# Mutating a minibinder against a deltaproteobacterial cytoplasmic protein

The target is a cytoplasmic protein from unclassified Deltaproteobacteria, or possibly one domain of it.

Target sequence: MMDEQPDNLEFKIDRSNLYSEESFSDLKTGTIKRLTPVKADGSMDKSRKTIFVGHTSILTPNGPLPIQNNIPAKDLQQAIKKFPEVMQLAMDQLIEEVKRYQEQEQGRIQKADSGLIIPGR

Starting binder: SEEEKERRIEKLLKQLEEQEKKFEKQFEKVLEEAPGMSEEEAEKKLERIREFRKIIRKAYEEEIERILNQ

Predicted starting complex, target first:
Amino acid sequence: MMDEQPDNLEFKIDRSNLYSEESFSDLKTGTIKRLTPVKADGSMDKSRKTIFVGHTSILTPNGPLPIQNNIPAKDLQQAIKKFPEVMQLAMDQLIEEVKRYQEQEQGRIQKADSGLIIPGR
Amino acid sequence: SEEEKERRIEKLLKQLEEQEKKFEKQFEKVLEEAPGMSEEEAEKKLERIREFRKIIRKAYEEEIERILNQ
């Protein structure tokens, strides 16, 4: 979500939705980002809750593929504990998307092969 | 160039070999931890690794085929 294209091509920062970001990394498995809500002057915004986001990547033939997911946690220790399960959920979702893409690609190729049908391949 | 295709394929095969070593390490870790978990939990972890391995292998195979067909 945070790495998606901006909704506004004017590049205007939303002053009511600002966060201070801290990164915590083991330099191997991944990174946890703690997003602390702040007001436009940088002071703490106690009316909004802190957000944790997990980041990791996997190597593909086209290079590293980033994977991220929100971690429902109250503090960093809880976010670290939940990191494996939360990233596995993101991985499972990615796997399902890749399976759907591969099935669509397989169906197109089989039709293009002039009626040669090989079920389940 | 045929030499360029061979270099790209060799690089991809080397990457896949490194990925396979990581999968083997993951399998070994689950098997070492299996006595401390239920059979169902262990099998779910193994199946997740097998599923991901299958996806990665297919991605590499498709890219290699694409290069060979250029």
């Amino acid at each position: 979500m945070m790495d998606e294209q901006p909704d506004n091509l004017e590049f205007k920062i939303d002053r009511s939705n600002l966060y201070s970001e801290e990164s915590f990394s083991d330099l191997k498995t991944g990174t946890i980002k703690r997003l602390t809500p702040v007001k436009a002057d940088g002071s703490m915004d106690k009316s909004r809750k802190t957000i944790f986001v997990g980041h990791t990547s996997i190597l593909t033939p086209n290079g590293p593929l980033p994977i991220q997911n929100n971690i429902p946690a109250k503090d960093l220790q809880q976010a670290i504990k939940k990191f494996p399960e939360v990233m596995q959920l993101a991985m499972d979702q990615l796997i399902e998307e890749v399976k759907r893409y591969q099935e669509q690609e397989q169906g197109r190729i089989q039709k293009a092969d002039s009626g040669l049908i090989i079920p389940g391949r | 160039s045929e030499e360029e295709k061979e270099r790209r394929i060799e690089k991809l095969l080397k990457q896949l070999e490194e990925q396979e070593k990581k999968f083997e390490k993951q399998f070994e870790k689950v098997l070492e931890e299996a006595p401390g978990m239920s059979e169902e939990e262990a099998e779910k972890k193994l199946e997740r690794i097998r599923e991901f391995r299958k996806i990665i292998r297919k991605a590499y195979e498709e890219e290699i085929e694409r290069i060979l067909n250029q």

All structures here are predicted, and every effect on binding is judged from those models rather than measured.

## Mutant 1

Is a colleague right to expect that binder mutant Q19V/Q26M/A59L/Y60W binds more poorly than the starting design, our first reference?

Prediction: No, it binds more strongly in the model and becomes the reference. V19 packs against target L59, whose backbone now hydrogen-bonds to binder W60 instead of Q19. Binder position 59 moves from target P61 to T60, and M26 grazes target I58. The binder shifts, losing L12's contact with target P61, while its K22 hydrogen-bonds to target T56 and the S57 backbone. Better engagement of this strand may explain the gain, though no mutation is isolated.

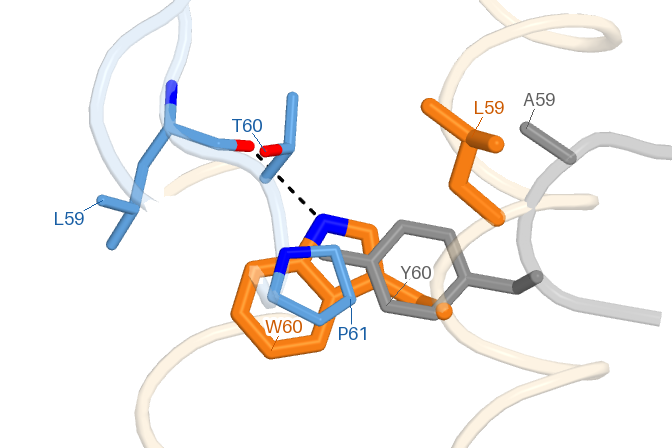
Y60W and A59L beside target L59, T60 and P61, with old side chains gray, new ones orange and target residues blue. Dashes in these pictures mark polar contacts in a single prediction; the text counts only contacts that most of the models share.

## Mutant 2

Does F52L/E63G enhance predicted binding?

Prediction: No, it greatly reduces it, and no reliable complex emerges. In the reference, binder F52 sits among target I58, L65, I67, M91, L94 and I95, and binder E63 rests on target P61. Leucine may underfill that hydrophobic pocket, while glycine removes a side chain and may loosen the helix.

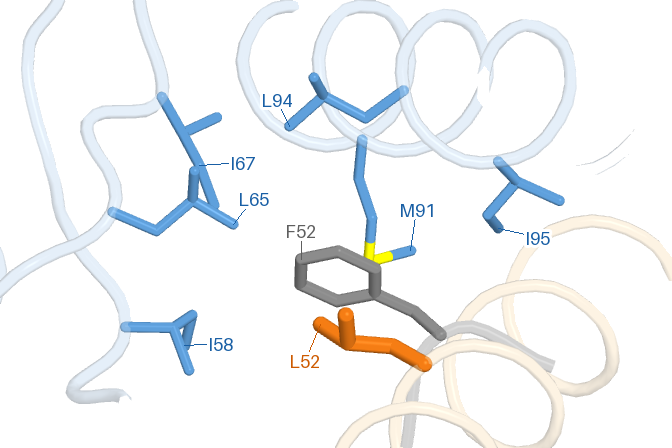
F52L overlaid on the reference pose, among target I58, L65, I67, M91, L94 and I95.

## Mutant 3

Does the model suggest that K22T/R48K/I49W/I55R favors or disfavors binding?

Prediction: It strongly disfavors binding, leaving the binder's placement uncertain. Threonine probably cannot reach K22's partners on the target strand, and I55R puts a charge where isoleucine meets target I95 and V98. Binder R48's salt bridges to target D92 and E96, and I49's contact with target M91, may also suffer.

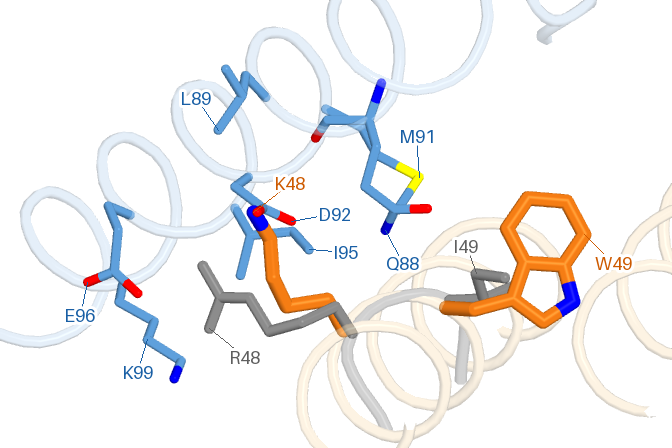
R48K and I49W overlaid on the reference pose, near target M91, D92 and E96.

## Mutant 4

Is E51D/F52M expected to bind worse than the reference?

Prediction: Yes, it is worse. The shorter D51 loses the salt bridge to target K99, and M52 keeps only target I95 from the hydrophobic pocket. The binder shifts, and its K22 leaves the target strand. Flexible methionine may be a poor substitute for the ring.

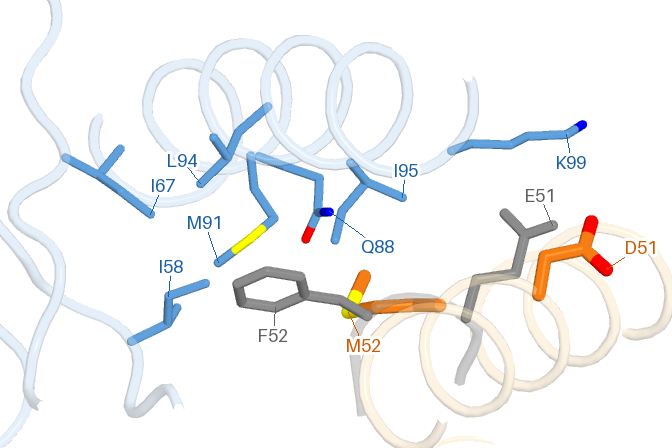
F52M and E51D with target I58, M91, I95 and K99.

## Mutant 5

Would K22Y/I49R/E51F/I55L be predicted to mature affinity?

Prediction: No, expected affinity erodes sharply, with no dependable binding mode. F51 cannot form a salt bridge with target K99, and R49 brings charge to a position facing target M91. Binder K22's hydrogen bonds and I55's packing are also at risk, so the cause is unresolved.

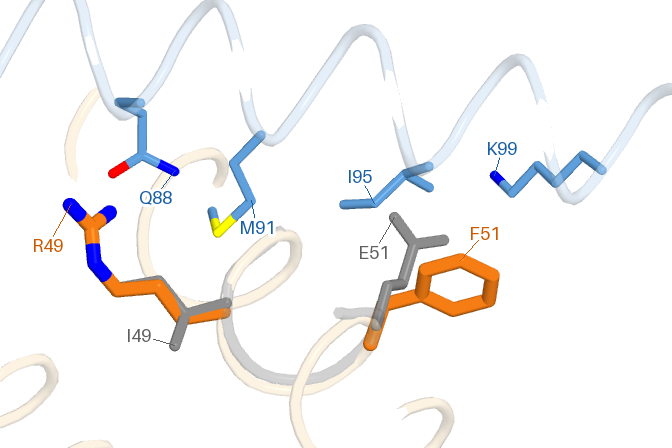
E51F and I49R overlaid on the reference pose, near target Q88, M91, I95 and K99.

## Mutant 6

A colleague expects F23Y/R48E to bind more poorly than the reference. Does the model agree?

Prediction: Yes, far more poorly, and the complex is uncertain. E48 would face the acidic target residues D92 and E96, plausibly turning attraction into repulsion. Y23 adds a hydroxyl to a ring that lies against nonpolar target I58.

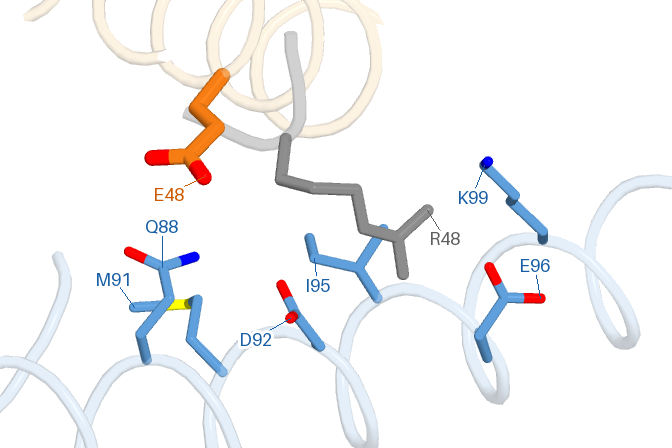
R48E with target D92, E96 and K99.

## Mutant 7

Does V19M/I49N enhance modelled binding?

Prediction: No, it reduces it severely, and the binder cannot be placed reliably. Methionine may fit less neatly than valine against target L59, while polar asparagine seems ill suited to replace isoleucine against target M91.

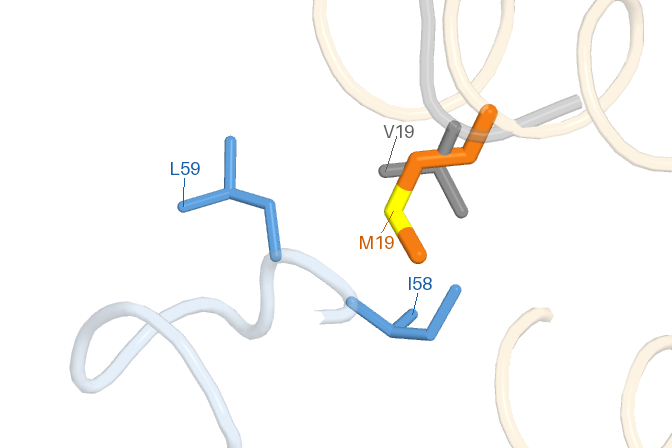
V19M overlaid on the reference pose, beside target I58 and L59.

## Mutant 8

Would you expect Q15L/V19T to favor or disfavor binding?

Prediction: It disfavors binding in the model. L15 still packs against target L59, while T19 exchanges packing there for a backbone hydrogen bond. That bond may not repay the cost of taking a hydroxyl out of water, though Q15L could also contribute.

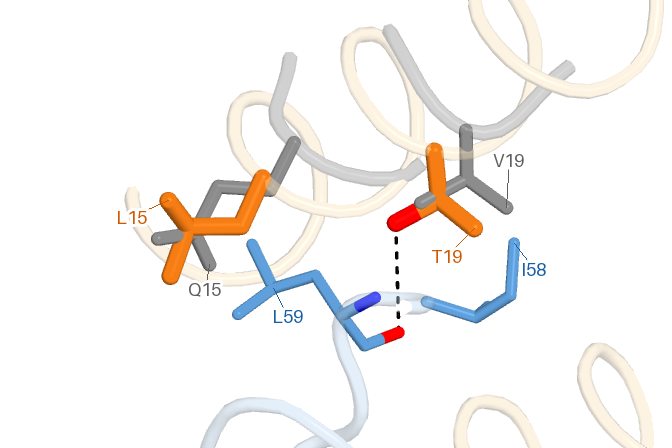
V19T and Q15L beside target I58 and L59.

## Mutant 9

Is I55L/L59G worse than the reference in predicted binding?

Prediction: Yes, much worse, with no trustworthy arrangement of the chains. Glycine removes the side chain that meets target T60 and may destabilize the binder's second helix. L55 stays hydrophobic, but its branching may suit target I95 and V98 less well.

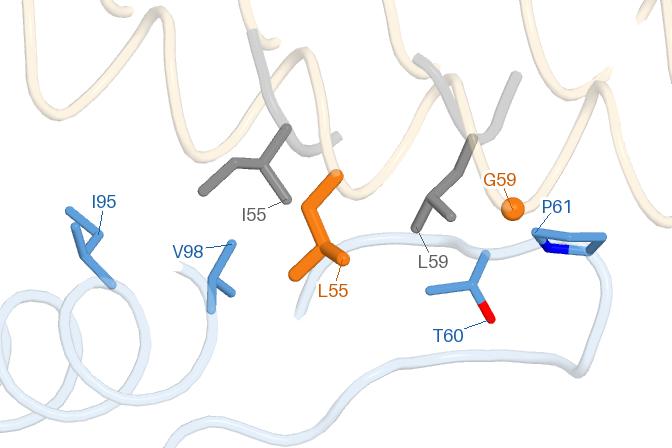
I55L and L59G with target T60, P61, I95 and V98.

## Mutant 10

Would E51N/I56V count as affinity-maturing in the model?

Prediction: No, predicted affinity falls steeply, and the docking is uncertain. Neutral N51 cannot keep the salt bridge to target K99, and V56 shortens a side chain that reaches target I58. Either loss could matter.

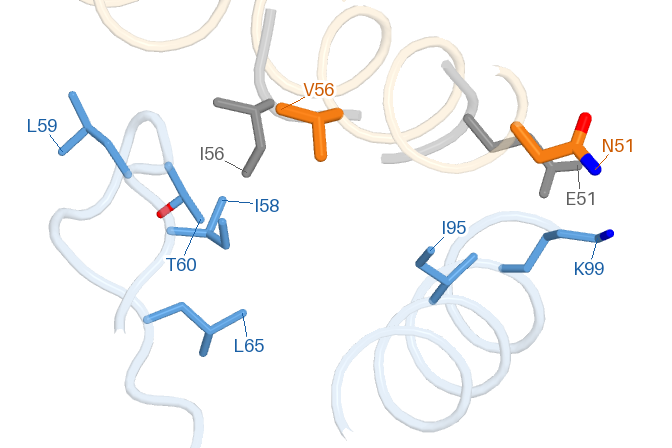
I56V and E51N with target I58, I95 and K99.

## Mutant 11

Is K25R/L68R predicted to bind more poorly, as a colleague suspects?

Prediction: No, it is expected to bind more strongly, and both mutations join the reference. R25 gains packing against target K28, despite their like charges, while binder position 68 has no lasting contact before or after. These contacts do not clearly explain the gain.

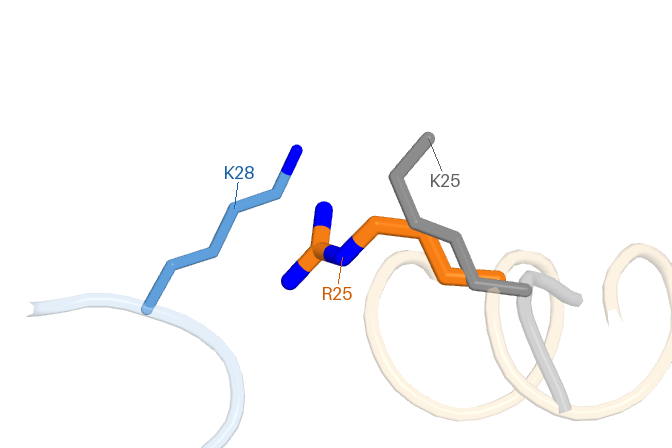
K25R beside target K28.

## Mutant 12

Does V19S/F23S enhance computed binding?

Prediction: No, it reduces it greatly. The serines give up V19's packing with target L59 and F23's with target I58. The binder shifts, and its K22 loses the hydrogen bond to target T56. Small polar side chains appear unable to cover this hydrophobic stretch.

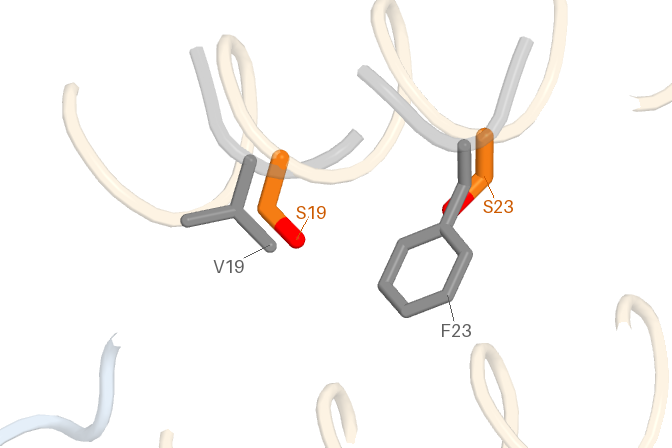
V19S and F23S, with the old binder overlaid on the new pose and no target residue near enough to draw.

## Mutant 13

Is K29T/K45R predicted to favor or disfavor binding?

Prediction: It favors binding in the model and becomes the reference. Binder K45 only brushes target Q88, whereas R45 packs against target E85 and Q88 and hydrogen-bonds to the latter through its own backbone. Binder E33 also reaches target P84. T29 makes no steady contact, so arginine is the likelier contributor, though it is not tested alone.

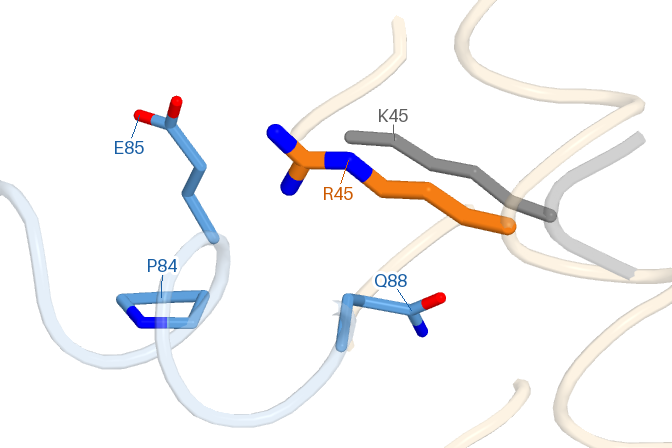
K45R with target P84, E85 and Q88.

## Mutant 14

Is V19R/V30L/I55V/K58S modelled as a worse binder than the reference?

Prediction: Yes, far worse. R19 only skims target I58 and L59, L30 loses a faint contact with target Q88, and binder K22 leaves the strand as the pose changes. V55 still meets target I95 and V98, and S58 gains a hydrogen bond to target Q102, but these apparently cannot compensate.

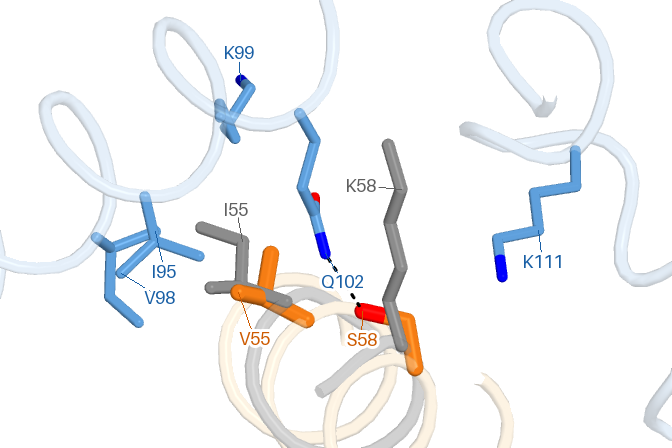
I55V and K58S near target I95, V98, K99 and Q102, with the old binder overlaid on the new pose.

## Mutant 15

Would R25K/W60Y/R68L/Q70E be expected to mature affinity?

Prediction: No, modelled affinity stays about flat, and the reference stands. Y60 keeps tryptophan's packing and its hydrogen bond to the target L59 backbone. K25 stays near target K28, while binder positions 68 and 70 remain unengaged. Reversing mutant 11 has no evident cost in this combination, which the contacts leave unexplained.

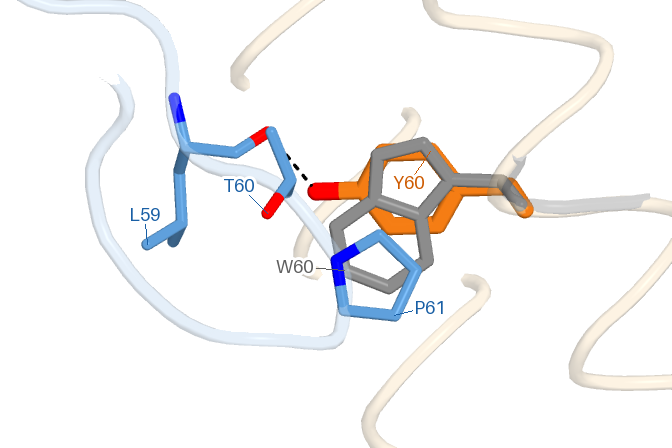
W60Y beside target L59, T60 and P61.

## Mutant 16

A colleague predicts poorer binding for M26Q/E63D. Do you agree?

Prediction: Yes, computed binding is far poorer, with no convincing complex. In the reference, binder M26 lies against target M91, which probably suits glutamine less well. The shorter D63 may also struggle to reach target P61.

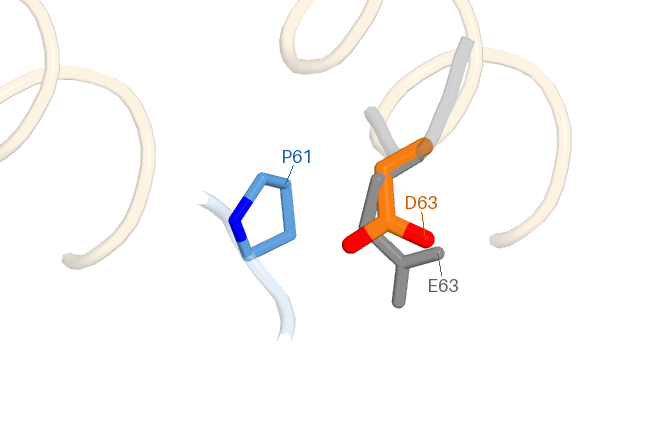
E63D overlaid on the reference pose, beside target P61.

## Mutant 17

Does R48H/E63W enhance predicted binding?

Prediction: No, it reduces it. H48 hydrogen-bonds to target D92 but loses arginine's salt bridge there and its contacts with target Q88. W63 still rests on target P61, so the loss of arginine's reach and charge is the likelier cause.

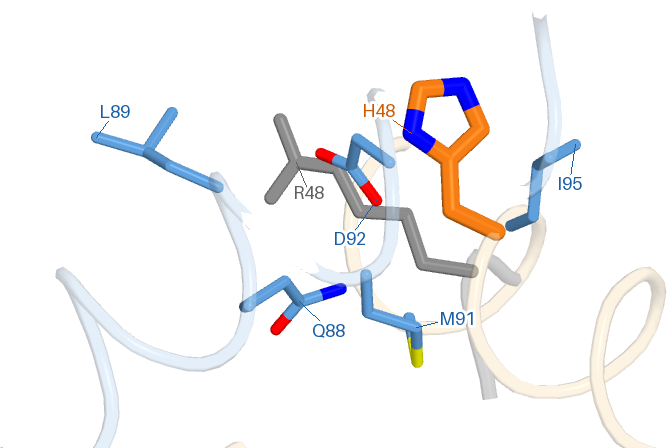
R48H with target Q88, M91 and D92.

## Mutant 18

Does K58G/W60Y favor or disfavor modelled binding?

Prediction: It does neither appreciably, so the reference is kept. G58 loses only a glancing contact with target Q102, and Y60 again preserves tryptophan's interactions. Either ring seems adequate, perhaps because both can pack and donate a hydrogen bond.

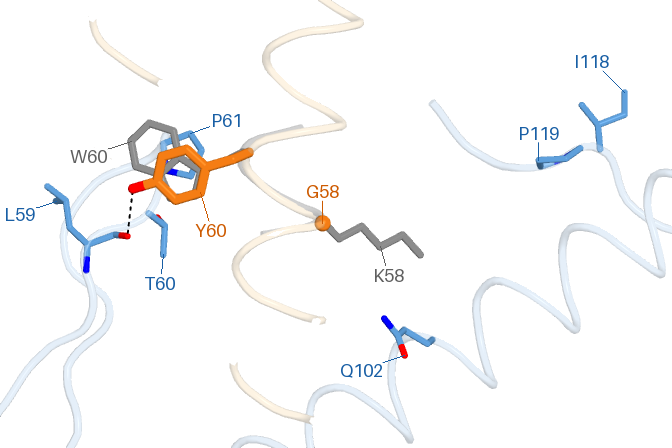
W60Y and K58G with target L59, T60, P61 and Q102.

## Mutant 19

Is L59F/E63F predicted to bind worse than the reference?

Prediction: No, it is roughly equivalent, and is not carried forward. F59 lightly touches target T60 and P61, while F63 packs against that proline as glutamate does. Binder position 63 therefore appears not to need a charge.

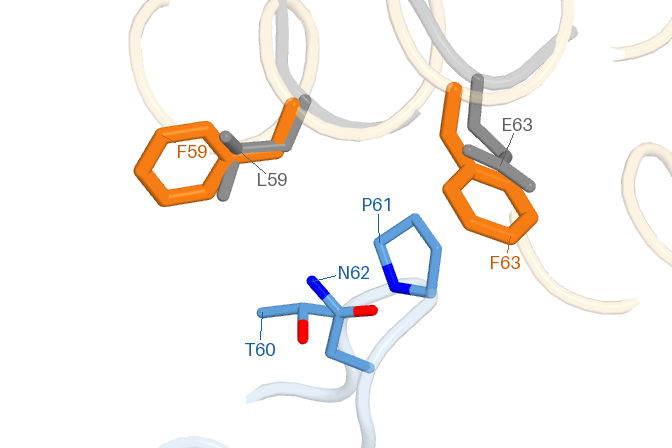
L59F and E63F beside target T60, P61 and N62.

## What this target wants from a binder

The best design is mutant 13, which carries Q19V, K25R, Q26M, K29T, K45R, A59L, Y60W and L68R. It has a confidently modelled interface and is predicted to bind far better than the start.

Final binder: SEEEKERRIEKLLKQLEEVEKKFERMFETVLEEAPGMSEEEAEKRLERIREFRKIIRKLWEEEIERIRNQ

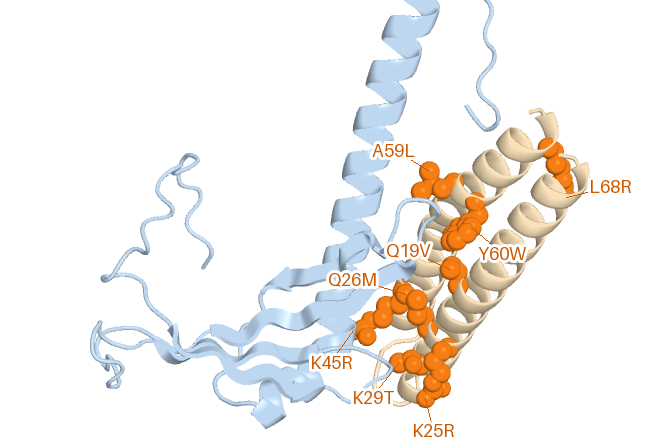
The final complex, with the target pale blue, the binder pale orange and side chains that differ from the start as orange spheres.

The predictions favor a hydrophobic center, with binder F52 in the pocket between the target's strands and helix. Around it, binder F23 and I56 cover target I58, binder M26 meets target M91, and binder I55 meets target I95 and V98.

Along the target's strand and loop from T56 to P61, they favor a compact nonpolar residue at binder position 19, lysine at 22 for hydrogen bonds, and tryptophan or tyrosine at 60. Binder positions 59 and 63 tolerate phenylalanine. Along the target helix, they favor long charged side chains: binder R45 at target E85 and Q88, binder R48 at target D92, and binder E51 at target K99.

They disfavor polar replacements at hydrophobic contacts, loss of the ring at binder position 52, loss of the salt bridges, and glycine at 59 or 63. Since every mutant combines mutations, each of these preferences remains an inference.